Interviewer: The target is erbin-like isoform X3 from Cylas formicarius: MGWLSCCECKSKEEKITELDFSRCGISEVPNDVYTNSPTLEVLHLEGNKLKDLPPQLFQCIDLRYLNISDNEIRAIPPLISKLSNLQVLIFSKNVLDGVHPNLHKLNKLTMLDLTALPQ

The starting binder is a nanobody: QVQLQESGGGLVQAGGSLRLSCAASGSILRFFNVGWYRQAPGKEREFVAGIRRRGGTKYADSVKGRFTISRDNDTVYLQMNSLKPEDTAVYYCAAVSTGARRAAPSDFYWGQGTQVTVSS

Co-folded model of the target and the binder:
């Protein structure tokens, strides 16, 4: 526990549905995401130094909202289709040069932002 | 892309009230902080009121005590009481993907606006 930081989980409830790691200067997805993958619905990862989406992220099959904007990610991988409950995907301000066609399999996706901006 | 729809605008006499609503398709607005902004002819768009996803509110000084922002899961409301002619403007709903303090223009997802006209 030790000390307060913006990289800590915002919820202390027994059933964690939401995690906010925005603007924490991280280069890897925190392990807290994976340990809460059975229940996680909302994930904020925007404003960090992430370079890829690790395969373990796609264990979070209940995700409805994912913001990973303002990072250094180059591709949306085939595993994106695992996030079948996703309603909002914000991926703007990355360095994308590849988007796998499986993105079209996200049938619940209402909002998608892939706008690229230089970092 | 998100489609925000404002409603509830119109013509009202000074001292009257209006209630604006903002919704997005797919019931996704619950994931966003939401703000109301307004723009009168010849002026820059200005902040009016904001509500965080978890309920915290903020108001421009010019509307404090007269306007109340609120939300349910799918809709954000702006109750506008004691309206003045200077409140005449197009009112825009904005969904904000990051915190407002560091929000760049590209972090805002705007509605098309609804006209509010307050006659003297």
């Amino acid at each position: 526990m030790g000390w307060l930081s913006c990289c800590e989980c915002k919820s202390k409830e027994e059933k964690i549905t939401e995690l906010d790691f925005s603007r924490c200067g991280i280069s890897e997805v925190p392990n807290d995401v994976y340990t809460n993958s059975p229940t996680l619905e909302v994930l904020h990862l925007e404003g960090n130094k992430l370079k890829d989406l690790p395969p373990q992220l796609f264990q979070c099959i209940d995700l409805r909202y994912l913001n990973i904007s303002d990072n250094e990610i180059r591709a949306i991988p085939p595993l994106i289709s695992k996030l079948s409950n996703l309603q909002v995907l914000i991926f703007s301000k990355n360095v994308l040069d590849g988007v796998h066609p499986n993105l079209h399999k996200l049938n619940k996706l209402t909002m998608l932002d892939l706008t690229a901006l230089p970092q | 892309q998100v489609q925000l729809q404002e409603s509830g605008g119109g013509l009202v006499q000074a001292g009257g009230s209006l209630r604006l609503s903002c919704a997005a398709s797919g019931s996704i607005l619950r994931f966003f902080n939401v703000g109301w902004y307004r723009q009168a002819p010849g002026k820059e768009r200005e902040f009016v009121a904001g509500i965080r996803r978890r309920g915290g509110t903020k108001y421009a000084d010019s509307v404090k005590g007269r306007f109340t922002i609120s939300r349910d899961n799918d809709t954000v409301y702006l109750q506008m009481n004691s309206l003045k002619p200077e409140d005449t403007a197009v009112y825009y709903c904005a969904a904000v993907s990051t915190g407002a303090r560091r929000a760049a223009p590209s972090d805002f997802y705007w509605g098309q606006g609804t006209q509010v006209t307050v006659s003297s």

Numbering each chain sequentially, without an antibody scheme, where do they meet?

Designer: Mostly along the target's strands. The binder's CDR1 covers a hydrophobic patch around target V88, I90 and M111, CDR2 reaches target E18, and CDR3 meets target N67, K93 and D113. All structures and outcomes here are computed predictions, untested by experiment.

Interviewer: Binder I28 and F32 sit on that patch, S97's backbone hydrogen-bonds to target N67, and T98 grazes target R23 and E46. Does I28->V + F32->L + S97->R + T98->P undermine what the parent does well?

Designer: Yes, predicted binding falls sharply, and no reliable pose emerges. Smaller side chains may underfill the patch, but no single mutation can be blamed.

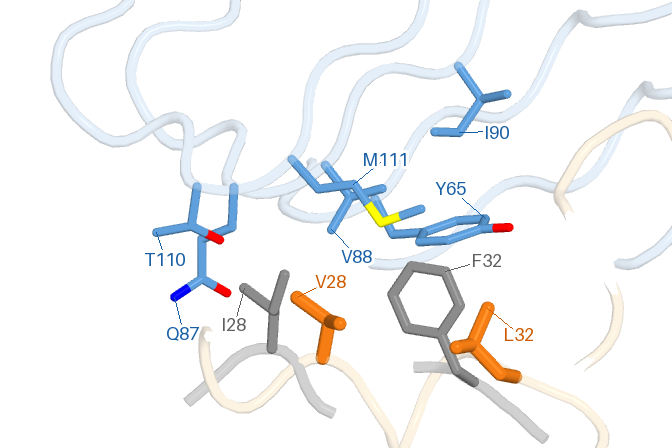
I28->V and F32->L near target V88, I90 and M111, with old side chains gray, new ones orange and target residues blue. Dashes in these pictures mark polar contacts in a single prediction; the text follows the consensus of the predictions, so the two can differ.

Interviewer: Binder I28 rests against target V88, T110 and M111. Would I28->D alone make a stronger or weaker candidate?

Designer: Much weaker, the prediction suggests, with no dependable pose. Burying a charge against this largely nonpolar surface is probably costly.

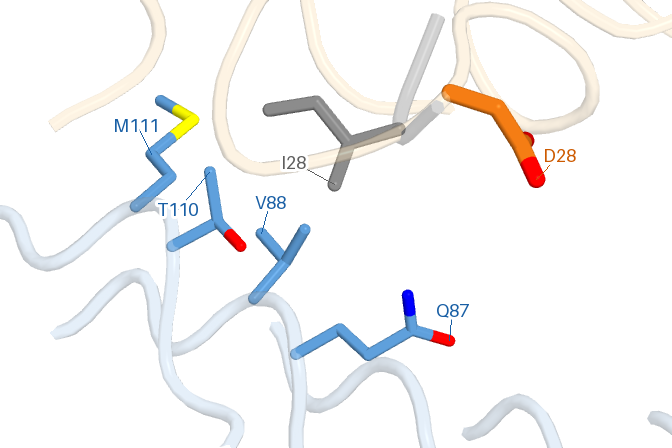
I28->D overlaid on the parent's pose, near target V88, T110 and M111.

Interviewer: Binder S106, in CDR3, only brushes target K93. What happens to binding with S106->L?

Designer: It is predicted to drop. The pose shifts: leucine meets target S5, binder N33 and R52 engage target L4 and W3 respectively, and the bond to target N67 disappears. The new contacts may draw the binder out of a better arrangement.

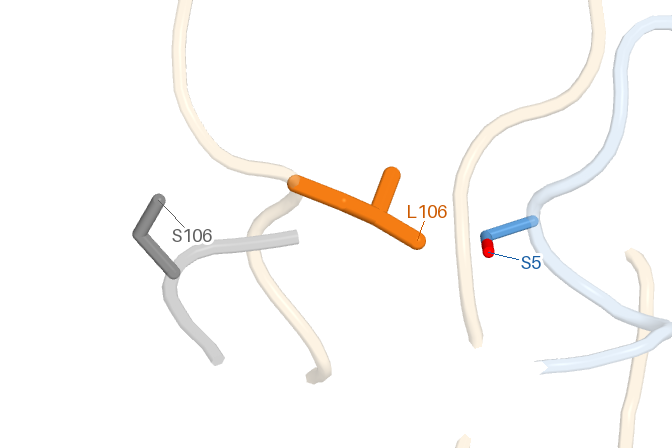
S106->L beside target S5, with the parent overlaid on the new pose.

Interviewer: Binder I28 and F32 cover the patch, T98 makes little contact, and D107 forms a salt bridge with target K93. After I28->D + F32->Y + T98->P + D107->K, how well does it bind?

Designer: Far less well, by prediction, and its placement is uncertain. Aspartate 28 is harmful by itself, and lysine 107 may also repel target K93.

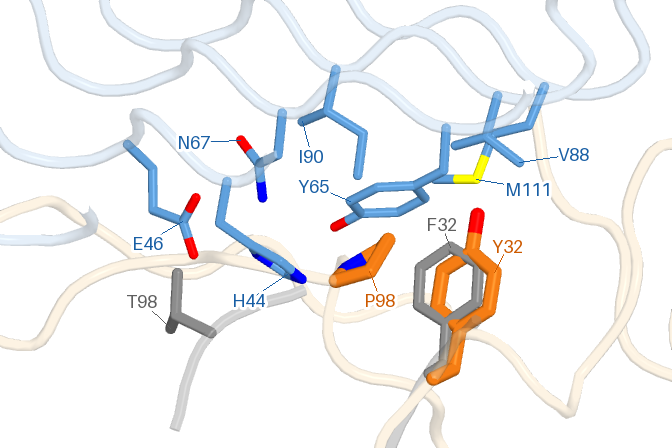
T98->P and F32->Y on the parent's pose, near target H44, E46, Y65 and I90.

Interviewer: Binder R30 hydrogen-bonds to target Q87, T98 skims the surface, and A100 and A103 have no steady partners. Would ordering R30->G + T98->P + A100->P + A103->P give me a better binder?

Designer: No, I'd expect a far worse one. No clear pose emerges. Three prolines could distort CDR3, and glycine removes a hydrogen-bonding side chain, but these effects aren't separated.

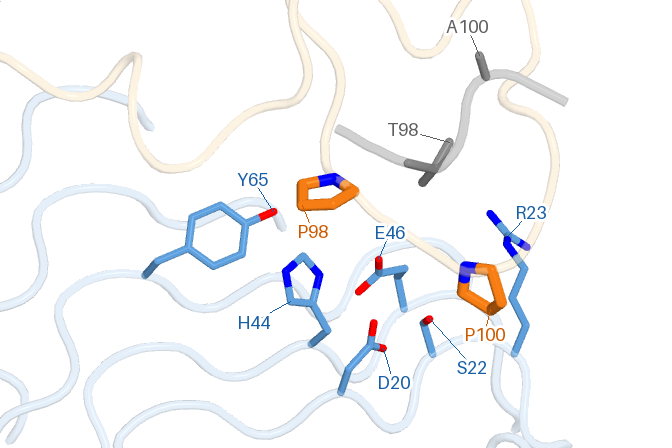
T98->P and A100->P on the parent's pose, near target D20, R23, H44 and E46.

Interviewer: Back to binder I28, on target V88, T110 and M111. Would swapping the parent for the I28->W variant improve our hit?

Designer: Yes, a predicted improvement, and it becomes the parent. Tryptophan lies against target T110 and M111, giving up V88, while binder S97 loses its bond to target N67. A broad ring probably covers this edge of the patch better than isoleucine, without aspartate's charge.

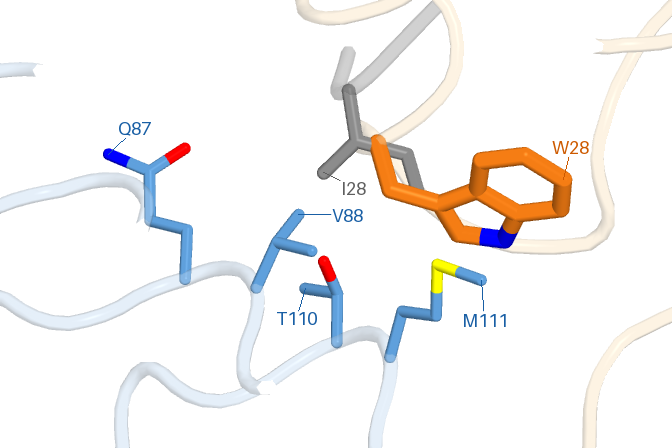
I28->W near target V88, T110 and M111.

Interviewer: Now binder F32 contacts target Y65 and the patch, and R54 pairs with target E18. Binder S97 grazes target E46, Y65 and N67, and G99 grazes target D20, S22, H44 and E46. Does F32->L + R54->F + S97->L + G99->I undermine this parent?

Designer: Yes, severely in the prediction, leaving no trustworthy pose. Losing an aromatic ring, removing a salt bridge and crowding CDR3 could each contribute.

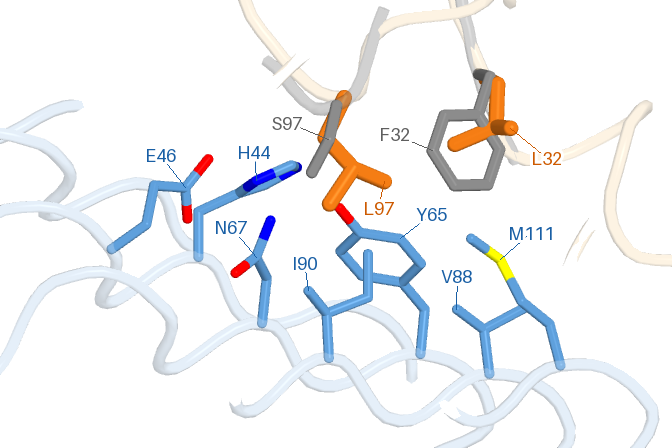
S97->L and F32->L on the parent's pose, near target Y65, N67, V88 and I90.

Interviewer: Binder F31 touches target R64, Y65, Q87 and V88, R53 forms a salt bridge with target E18, and S97 and G99 make only glancing contact. Is F31->W + R53->S + S97->G + G99->A a stronger or weaker candidate?

Designer: Stronger, as modelled, so all four mutations carry forward. W31 keeps those neighbors, adds target V42 and hydrogen-bonds to target Q87. Binder A99 settles against target H44, while S53 and G97 have no steady contacts. Tryptophan's larger ring and hydrogen-bond donor plausibly suit this partly polar spot, though the credit belongs to the set.

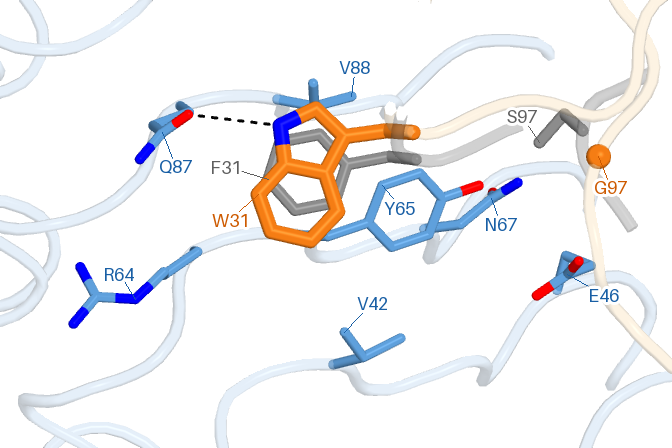
F31->W and S97->G near target V42, Y65, N67 and Q87.

Interviewer: With binder G97 lacking a steady partner, what happens to binding in the G97->A variant?

Designer: Predicted binding goes down steeply. Alanine's backbone bonds to target N67, and binder T98 and A99 engage target E46. However, hydrogen bonds from binder T98 to target H44 and from binder A100's backbone to target D20 vanish, as does binder R101's packing against target R23. Glycine may permit a loop shape that even a methyl group disturbs.

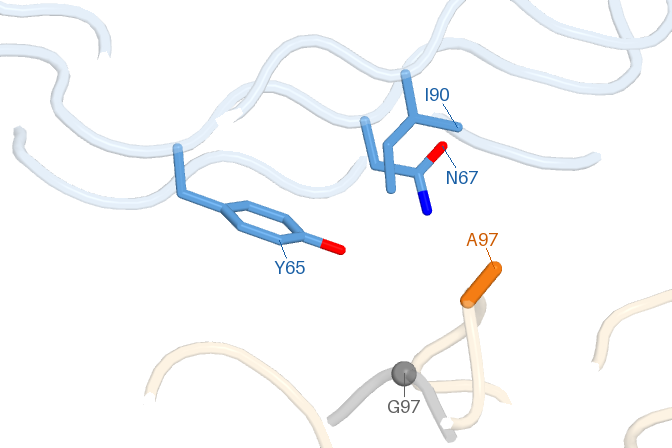
G97->A near target Y65, N67 and I90.

Interviewer: Binder F32 covers the patch, A103 brushes target R23, D107 pairs with target R23 and K93, and Y109 contacts target M111 and D113. After F32->H + A103->D + D107->E + Y109->H, how well does it bind?

Designer: Much less well, the prediction says, with no settled pose. The smaller, more polar histidines may pack poorly, and glutamate may misplace the charge, but individual effects are unknown.

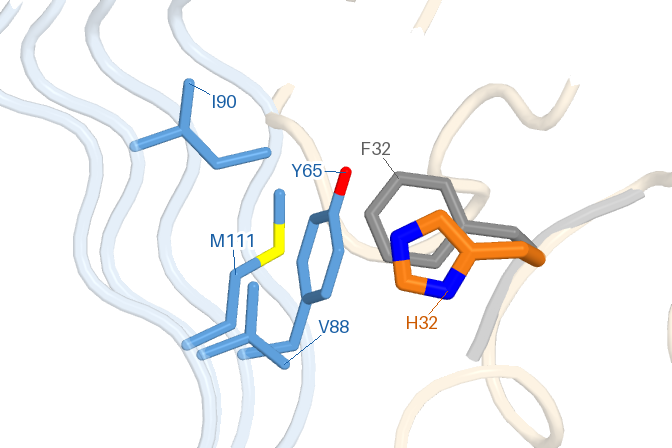
F32->H on the parent's pose, near target Y65, V88, I90 and M111.

Interviewer: Binder R102, in CDR3, hardly reaches target R23. Would ordering R102->F give me a better binder?

Designer: No, an equivalent one by prediction, so the parent stays. Phenylalanine makes the same marginal contact, suggesting that neither side chain contributes much.

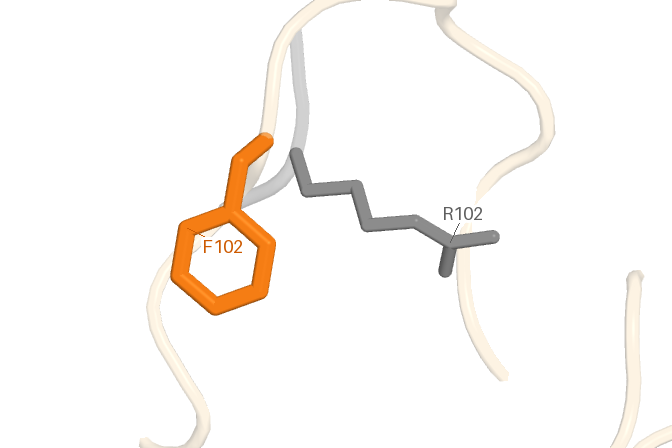
R102->F, with no target residue close enough to draw.

Interviewer: Binder A103 also just grazes target R23. Would switching to A103->Y improve our hit?

Designer: No, it's a lateral change in predicted binding, and isn't kept. Tyrosine gains a hydrogen bond to target E46, which may merely repay the cost of displacing water.

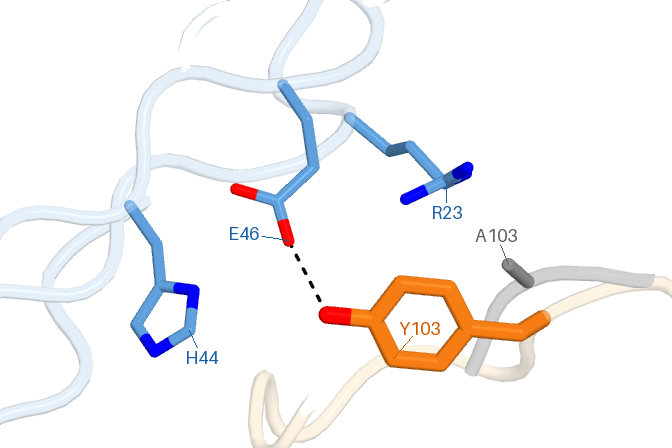
A103->Y near target R23, H44 and E46.

Interviewer: Binder Y109 leans on target M111 and D113, hydrogen-bonding to the latter. Does Y109->V undermine the parent?

Designer: Yes, the predicted loss is large, and no convincing pose remains. Valine lacks both the ring and the hydroxyl that probably anchor this end of CDR3.

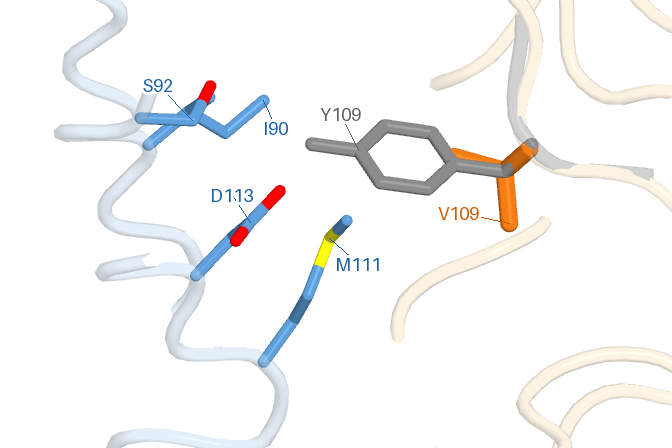
Y109->V on the parent's pose, near target M111 and D113.

Interviewer: Binder W28 contacts target T110 and M111, W31 sits around target Q87, A99 meets target H44, and A103 skims target R23. Is W28->I + W31->F + A99->G + A103->S stronger or weaker?

Designer: Far weaker, as computed. The pose shifts. Binder I28 touches target V88 and M111, and F31 keeps its packing partners but loses the hydrogen bond. Binder G99 trades target H44 for a backbone bond to target E46, and S103 has no steady contact. Undoing three previously adopted mutations probably loosens the fit.

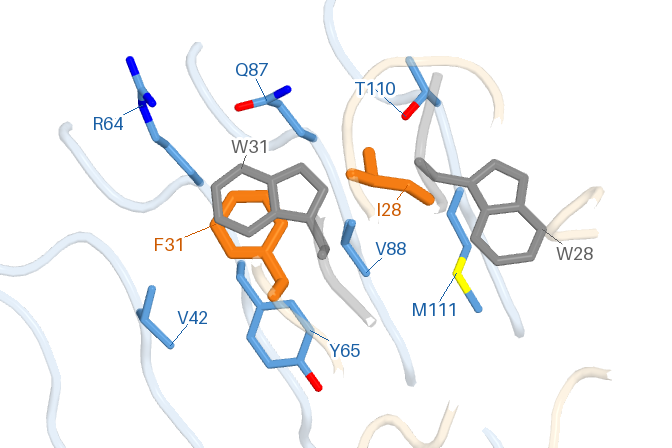
W31->F and W28->I near target Y65, Q87, V88 and M111.

Interviewer: Binder R54, in CDR2, now only brushes target E18. What happens to binding with R54->Y?

Designer: It is expected to fall a long way. Tyrosine lightly touches target M1 and E18, so the contacts don't explain the loss. Longer-range attraction from arginine's charge might matter.

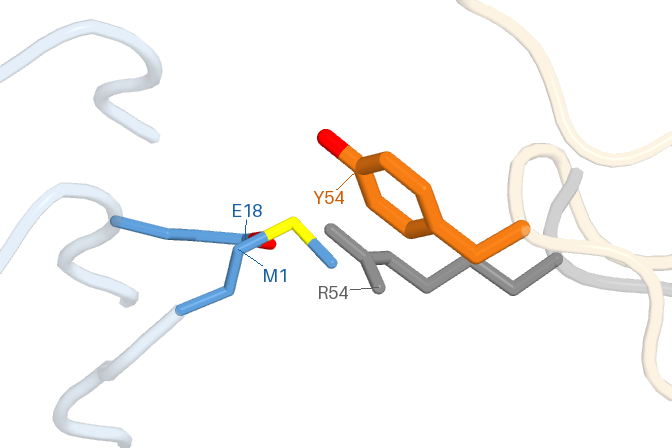
R54->Y near target M1 and E18.

Interviewer: Binder D107 forms salt bridges with target R23 and K93. After D107->W, how well does it bind?

Designer: Far less well in the prediction, which offers no reliable pose. A bulky neutral ring cannot replace those salt bridges and may crowd the site.

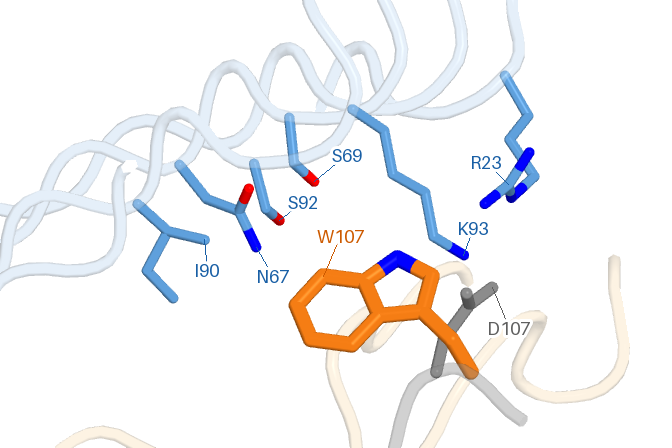
D107->W on the parent's pose, near target R23 and K93.

Interviewer: Which design comes out best overall?

Designer: The one carrying I28->W + F31->W + R53->S + S97->G + G99->A. Its predicted binding is far better than the starting design's, with moderate confidence in the interface. Its sequence is: QVQLQESGGGLVQAGGSLRLSCAASGSWLRWFNVGWYRQAPGKEREFVAGIRSRGGTKYADSVKGRFTISRDNDTVYLQMNSLKPEDTAVYYCAAVGTAARRAAPSDFYWGQGTQVTVSS

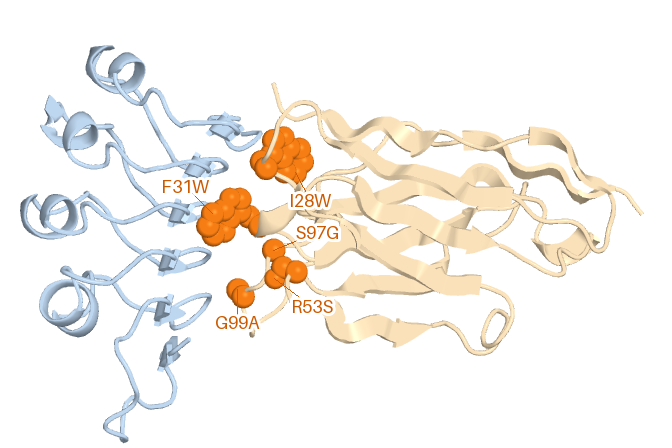
The final complex, with the target pale blue, the binder pale orange and side chains that differ from the start as orange spheres.

Interviewer: What does this target want from a binder?

Designer: The predictions favor aromatic coverage around target V88, I90 and M111, supplied by binder W28, W31 and F32, with framework V2 alongside. The evidence for W28 is direct, whereas positions 31 and 32 change only in combinations. In CDR3, they favor aspartate at 107 for target R23 and K93, tyrosine at 109 for target M111 and D113, and glycine at 97, which apparently lets binder residues 98 to 101 meet target H44, D20 and R23. Binder R54 is worth keeping despite its faint contact, while positions 102 and 103 accept aromatics without benefit.

They argue against negative charge on the hydrophobic patch, shrinking the aromatic anchors, adding bulk at 97 or 107 and, less certainly, putting prolines in CDR3. An added contact needs to be weighed against those it displaces.